# Substitutions in a minibinder against CysA

The starting design is a 69-residue minibinder that lays two helices against CysA, the sulfate/thiosulfate import ATP-binding protein from Actinomycetes.

Starting design: SMSLDQLVQFLVDILYLLMGVKEEDADRVARAFIKELKEKMKKDLGATDEQIAEVEEMTIIKLKERIRD

Target sequence: MGTLAVQVSGGRKSYPGRPTPVLDGIDLAVAAGETLAVLGASGSGKSTLLRVLAGLDRLDGGTVDWSGSPVPPATGTVFQQPLLMPWLTVGDNILFGGRFARHREGFDAAHARDLLGRFGLGALAERYPDELSGGQAQRVAVIRAAAVRPRLLLLDEPFSALDPAVRADLQDWLRGLVRELSCATVLVTHDVDEALRVADRIVLIGPGAAVREDLRVTGEDPAHVRERIVAGYRETVVPA

A model of the two together, with the target as the first chain:
């Protein structure tokens, strides 16, 4: 595999006060340019896995291989809340990544400004976050994450705080963005339809981040993929 | 408007999630970050020097708590 963005091998993570590991030997690889959705129930380890991939947490066992890099590469992370600084314009929020040492080398302010225009938000550049809809704020957060030219774009339940009526447009917009930029992307979600709409591949995890299904979406019948995911959820539930 | 607690939580989220600050750097980076923002906090949020100092101290405390497992 000469084209992986990241590979986790035997990943283990425990926390004090918990009787079982949150990550219990997970193996996971993300290809360059691939959009991977990670599905699972609350408490399955999705957020912990994403934080490990972002370099915010360390594994207790196993390894993370960033394609031969000895350090975590530049990542862009988007959370359920947009985390836009209310005292900065949209444009200045997009440039925020250039202020940090881990992203400063190679940061291209002209590229960052261009992304707003390319993805339909150019008219908002001088607005402040309190002048945005929730959907607009989340799109700005995604563009800010992309502006650092990340090796890996990480999305943690990015649309779950938004009304369902708004989510589909944002999901289509996100799919267009990640395809155009060709960055490797991990979407953590509990929403099967979101995963089917956005991702090239879906991994369903159970307790301890155990991989239950690993399914191609691109080029497959969505109904078949959905049936496999539903069956996988049934197999992770202990019958009463 | 944003309460002092909401501002503290917001700054902790920025420092921890976006900037990836580690515990050994928490005091230094948080103080530098808030120092950079001080004039904008006064102008745009109406914050007093005492409120900024309180925000700084609480941000460091909560950031260190957040970094721990």
């Amino acid at each position: 595999m000469g084209t992986l963005a990241v590979q986790v091998s035997g990943g283990r993570k425990s926390y004090p006060g918990r009787p079982t590991p949150v990550l219990d030997g997970i193996d996971l690889a993300v290809a360059a340019g691939e959009t991977l959705a990670v599905l699972g129930a609350s408490g399955s380890g999705k957020s912990t896995l994403l934080r490990v991939l972002a370099g915010l947490d360390r594994l207790d066992g196993g390894t993370v291989d960033w394609s031969g890099s000895p350090v975590p590469p530049a990542t862009g992370t988007v959370f359920q809340q947009p985390l836009l600084m209310p005292w900065l314009t949209v444009g200045d929020n997009i440039l925020f990544g250039g202020r940090f040492a881990r992203h400063r080398e190679g940061f291209d302010a002209a590229h960052a400004r261009d992304l707003l225009g390319r993805f339909g938000l150019g008219a908002l550049a001088e607005r402040y976050p309190d002048e945005l809809s929730g959907g607009q704020a989340q799109r700005v957060a995604v563009i800010r994450a992309a502006a650092v030219r990340p090796r890996l774009l990480l999305l943690d339940e990015p649309f779950s705080a938004l009304d369902p009526a708004v989510r589909a447009d944002l999901q289509d917009w996100l799919r267009g963005l990640v395809r155009e930029l060709s960055c490797a992307t991990v979407l953590v979600t509990h929403d099967v339809d979101e995963a089917l709409r956005v991702a090239d591949r879906i991994v369903l995890i159970g307790p301890g981040a155990a991989v239950r299904e690993d399914l191609r979406v691109t080029g497959e019948d969505p109904a078949h993929v959905r049936e496999r995911i539903v069956a996988g959820y049934r197999e992770t539930v202990v019958p009463a | 408007s944003m309460s002092l607690d909401q501002l503290v939580q917001f700054l902790v989220d920025i420092l921890y999630l976006l900037m990836g600050v580690k515990e050994e750097d928490a005091d230094r980076v948080a103080r530098a970050f808030i120092k950079e923002l001080k004039e904008k906090m006064k102008k745009d949020l109406g914050a007093t020097d005492e409120q900024i100092a309180e925000v700084e101290e609480m941000t460091i405390i909560k950031l260190k708590e957040r970094i721990r497992d």

On binder helix 1, F10 rests on the target loop running from L83 to W87, with D13, I14, L17, L18 and M19 extending the contact. On helix 2, F33 meets target F96, E36 forms a salt bridge with target R99, and L37 and K40 lie against target W87.

All structures and effects on binding are computed rather than measured, reflecting how a structure prediction model judges the interface. Each design is compared with its parent sequence, the best one up to that point.

## 1. M19K

Binder M19, on helix 1, lies against target F100. What does a lysine do here?

Prediction: Binding is expected to weaken, so M19 stays. The model cannot place this binder reliably, leaving no contacts to interpret. One possible cost is putting a charge against a nonpolar surface.

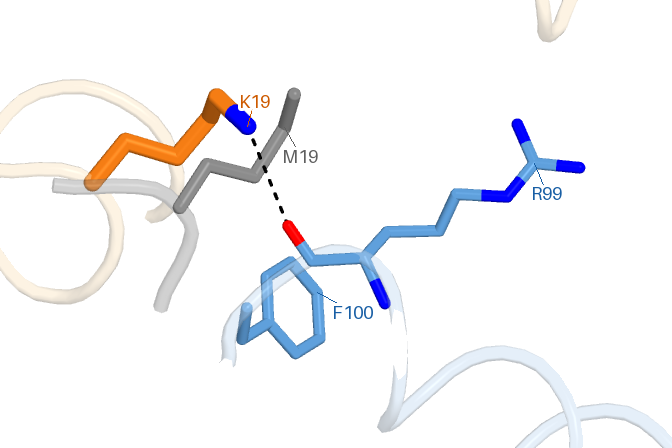
M19K beside target R99 and F100, with the old side chain gray, the new one orange and target residues blue. Here and below, any dashes link polar atoms that lie close in one sampled model; the description keeps to bonds found in a majority of the models.

## 2. D44R

On helix 2, binder D44 only grazes target W87. How does arginine compare?

Prediction: Predicted affinity increases greatly, and D44R enters the parent sequence. R44 lies against target W87 and Y128. Elsewhere, binder L7, F33 and K40 gain contacts with target W87, M85 and L88, respectively. Arginine's long chain and flat, positive tip probably reach aromatic surfaces that aspartate cannot use.

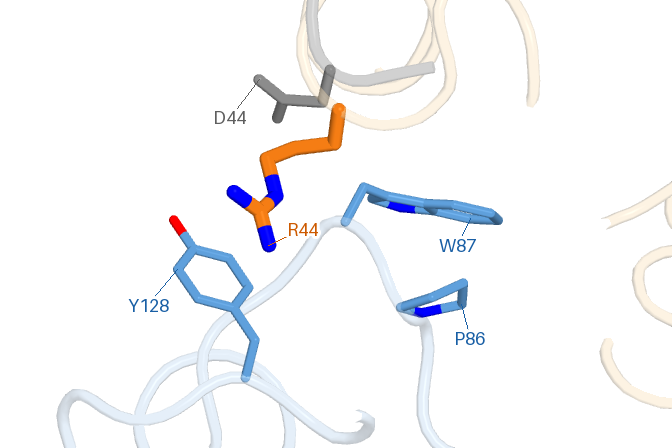
D44R with target P86, W87 and Y128.

## 3. F10W

Binder F10, on helix 1, spans target L83 through W87. What follows from enlarging its ring to tryptophan?

Prediction: The substitution is expected to hurt and is dropped. W10 keeps target L83, L84 and P86 and hydrogen-bonds to the L84 backbone, but loses M85 and W87. The larger ring may fit this loop too awkwardly for a hydrogen bond to compensate.

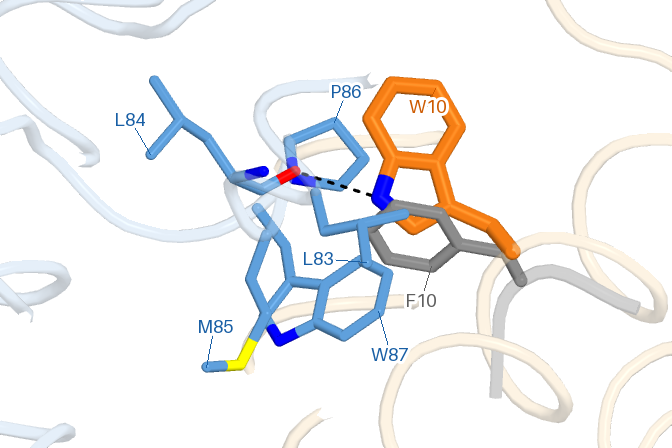
F10W with the target loop from L83 to W87.

## 4. L45F

Binder L45, on helix 2, touches target W87. What happens with phenylalanine?

Prediction: Predicted binding is weaker, and leucine is retained. F45 touches target P86 as well as W87, so the contacts alone do not explain the loss. A rigid ring may suit this space less well than a branched chain.

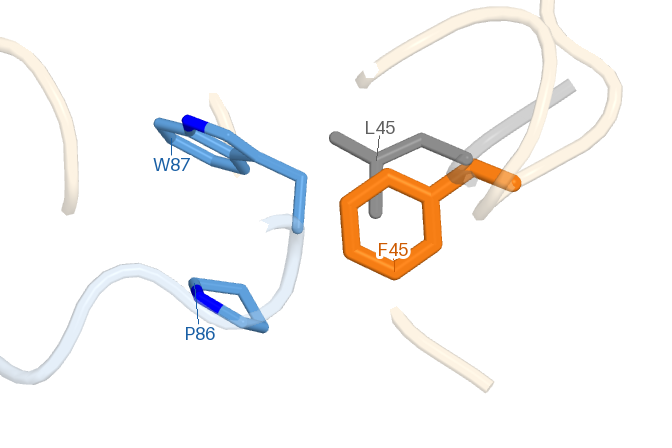
L45F beside target P86 and W87.

## 5. L7P

Binder L7 meets target W87 from helix 1. How does proline fare in its place?

Prediction: Proline is expected to reduce affinity and is not kept. P7 still touches target W87, and binder L37 gains target L88, but binder F10 loses target L83, L84 and M85. Proline lacks the backbone NH used in helical hydrogen bonds, so it may distort the helix that positions F10.

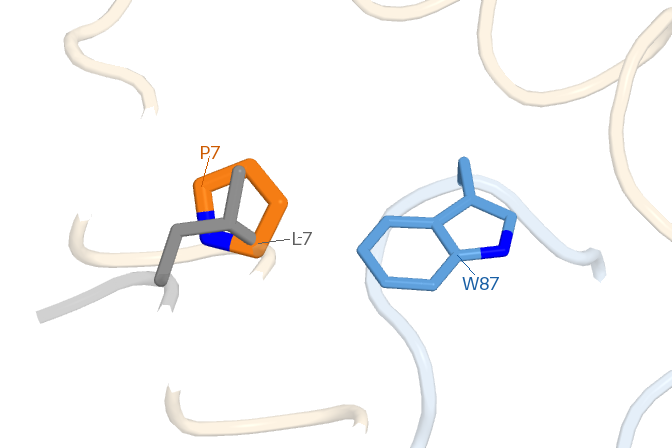
L7P next to target W87.

## 6. D13W

Binder D13, on helix 1, rests against target L83. What is the effect of tryptophan?

Prediction: Predicted affinity decreases, so D13 remains. W13 touches the same target leucine and finds no new partner. The contacts give no clear cause, though much of the large ring may be left facing water.

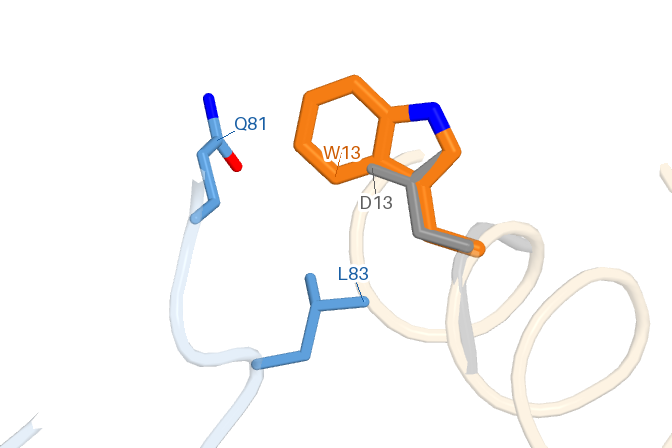
D13W with target Q81 and L83.

## 7. A32E

Binder A32, on helix 2, makes no consistent contact with CysA. What does glutamate do there?

Prediction: Predicted binding is about the same, and the parent sequence stands. E32 has no lasting target partner either, which suggests that its charge sits harmlessly in solvent.

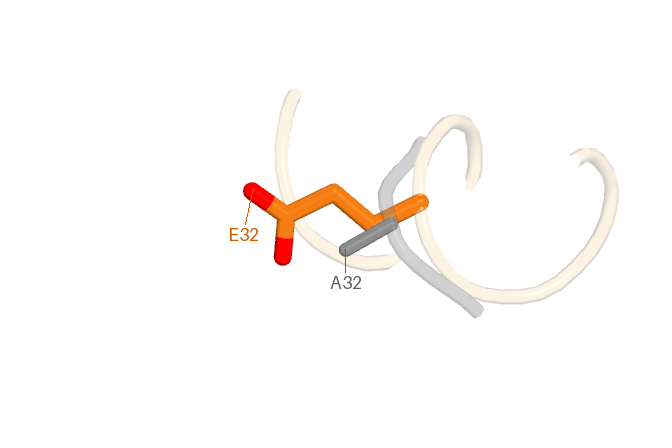
A32E, with no target residue near enough to draw.

## 8. L18W

In the parent sequence, binder L18 on helix 1 contacts target F79 and L83. How does tryptophan compare?

Prediction: This substitution is predicted to weaken binding greatly and is discarded. W18 touches target F79, M85, F96, F100 and R144. Binder M2 gains target P86 and binder K22 forms a salt bridge with target D57, while binder positions 13 and 18 both lose target L83. The bulky ring may force helix 1 into a poorer fit despite its wider reach.

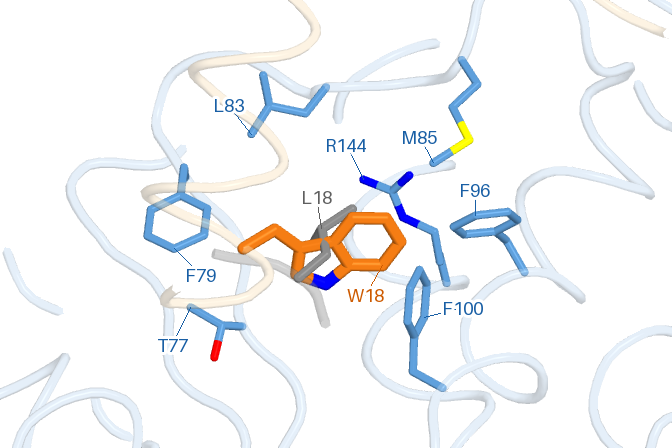
L18W among target F79, L83, M85, F96, F100 and R144.

## 9. F10L

Binder F10 still covers target L83 through W87. What happens when leucine replaces it?

Prediction: Leucine is expected to enhance affinity, and F10L joins D44R in the parent sequence. L10 contacts target L83, P86 and W87, and binder M2 now reaches target P86. Together with F10W, this suggests that a smaller nonpolar side chain lets the helix settle more comfortably against the loop.

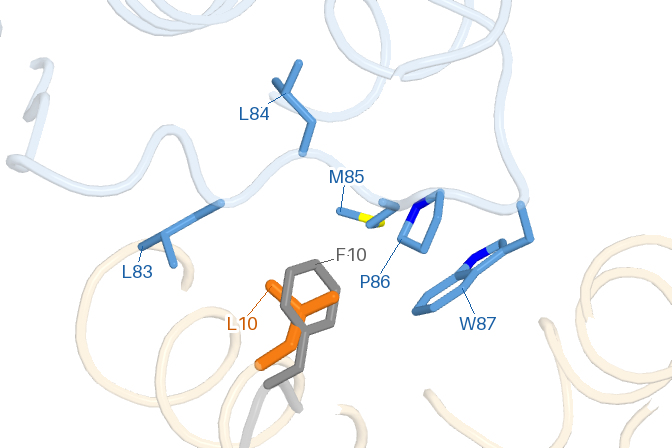
F10L with the target loop from L83 to W87.

## 10. L37H

Binder L37, on helix 2, leans on target W87. What does histidine change?

Prediction: Predicted binding is stronger, and L37H is carried forward. H37 hydrogen-bonds to target W87 and nestles against W87, L88 and F96. Binder F33 gains target W87, while binder L10 loses it and binder I14 loses its steady contact with target M85. Histidine probably suits the site because one compact ring supplies both packing and a polar partner.

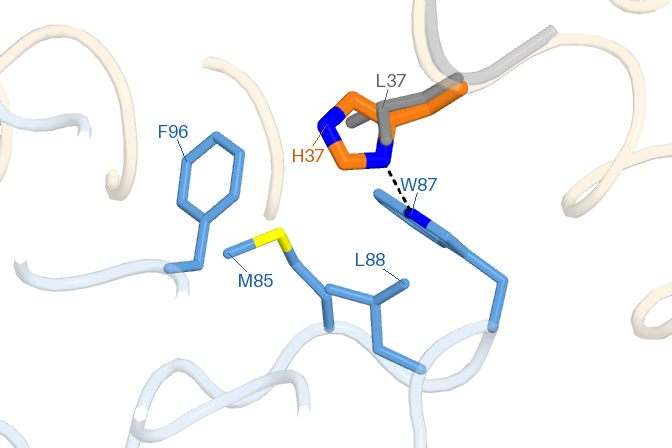
L37H with target M85, W87, L88 and F96.

## 11. I14W

Binder I14, on helix 1, now only brushes target L83 and M85. How does tryptophan fare here?

Prediction: It is expected to hurt, so isoleucine stays. W14 hydrogen-bonds to the backbone of target L83 and touches L83, M85, F96 and F100. These added contacts do not account for the result, although crowding between the helix and the target is plausible.

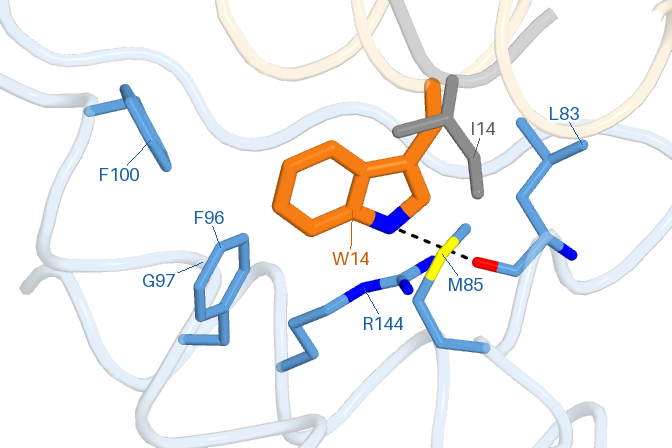
I14W among target L83, M85, F96 and F100.

## 12. L17N

Binder L17, on helix 1, sits against target F79. What follows from a polar asparagine?

Prediction: Predicted affinity is essentially unchanged, and the parent sequence keeps L17. N17 still touches target F79 and hydrogen-bonds to target R51, which binder Y16 now also contacts. The polar bond may roughly offset the loss of nonpolar surface.

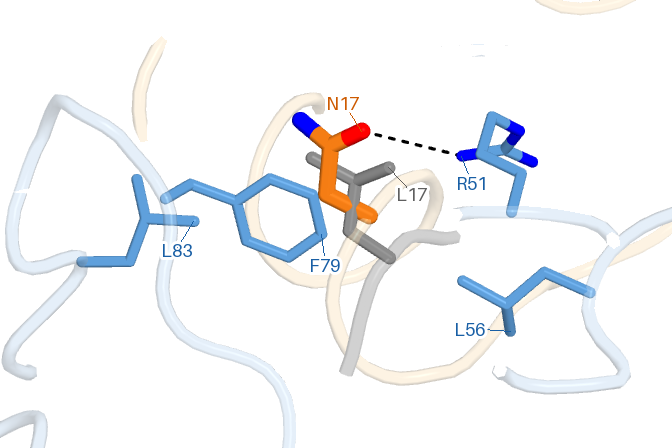
L17N with target R51, L56, F79 and L83.

## 13. Y16N

Binder Y16, on helix 1, skims target R51, L56 and D57. What happens with asparagine?

Prediction: Little change in binding is expected, and the substitution is not adopted. N16 makes only a glancing contact with target L56. The tyrosine ring apparently contributes little at this edge of the interface.

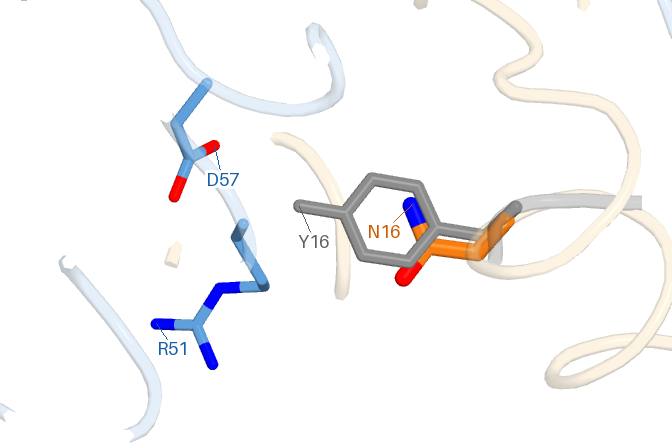
Y16N near target R51 and D57.

## 14. L45S

Binder L45, on helix 2, now rests on target P86 and W87. How does serine compare?

Prediction: Predicted affinity decreases sharply, so L45 stays. S45 has no lasting target contact, and the binder shifts position. Binder K40 loses target L88, and binder R44 loses the salt bridge it makes with target E131 in the parent sequence. Since phenylalanine is also expected to hurt, this position seems to need a nonpolar anchor of about leucine's size and shape.

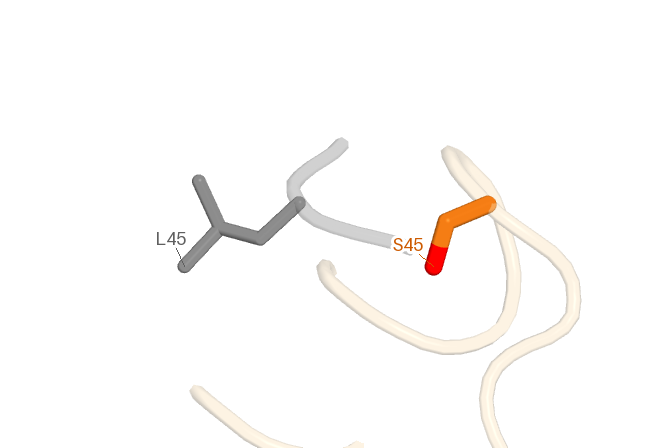
L45S, with the parent binder overlaid on this design's pose and no target residues drawn.

## 15. M41V

Binder M41, on helix 2, touches target W87. What does the shorter valine do?

Prediction: Predicted binding stays about level, and M41 is retained. V41 still reaches target W87, although binder F33 loses its contact with that residue. Either nonpolar side chain seems adequate here.

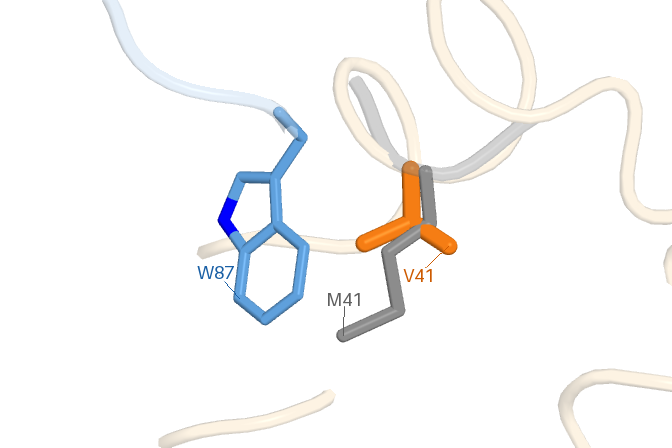
M41V beside target W87.

## What the target wants from a binder

The best design overall is F10L+L37H+D44R, with a confidently modelled interface and far stronger predicted binding than the start.

Final design: SMSLDQLVQLLVDILYLLMGVKEEDADRVARAFIKEHKEKMKKRLGATDEQIAEVEEMTIIKLKERIRD

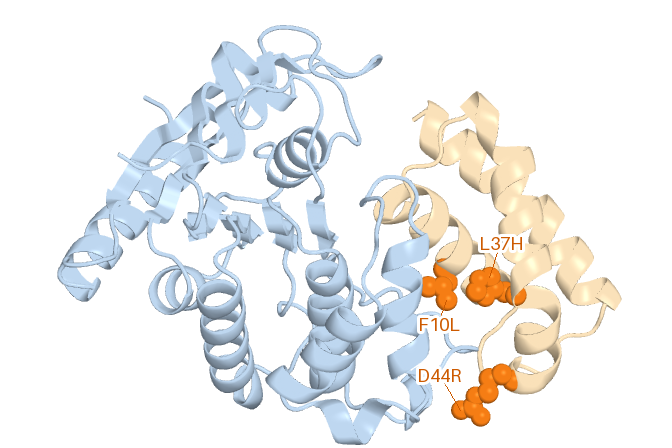
The final complex, with the target pale blue, the binder pale orange and the side chains of F10L+L37H+D44R as orange spheres.

The predictions favor surrounding target W87 and its loop, largely from binder helix 2. Position 44 does well with arginine, which in the final model lies against target W87 and Y128 and forms salt bridges with target D130 and E131. Position 37 favors histidine, which both packs and hydrogen-bonds, and position 45 favors leucine over serine or phenylalanine. Binder L7, L11, F33, K40 and M41 complete the surround, with valine tolerated at 41.

Along binder helix 1, the predictions favor medium-sized nonpolar side chains near target F79, L83, P86 and F100: leucine at 10 and 18, isoleucine at 14 and methionine at 19. Binder positions 16 and 17 accept asparagine, and position 32 on helix 2 accepts glutamate.

The substitutions to avoid, according to the predictions, are proline at binder position 7, lysine at 19, serine or phenylalanine at 45, and tryptophan at 10, 13, 14 or 18, even where the larger ring touches more of the target.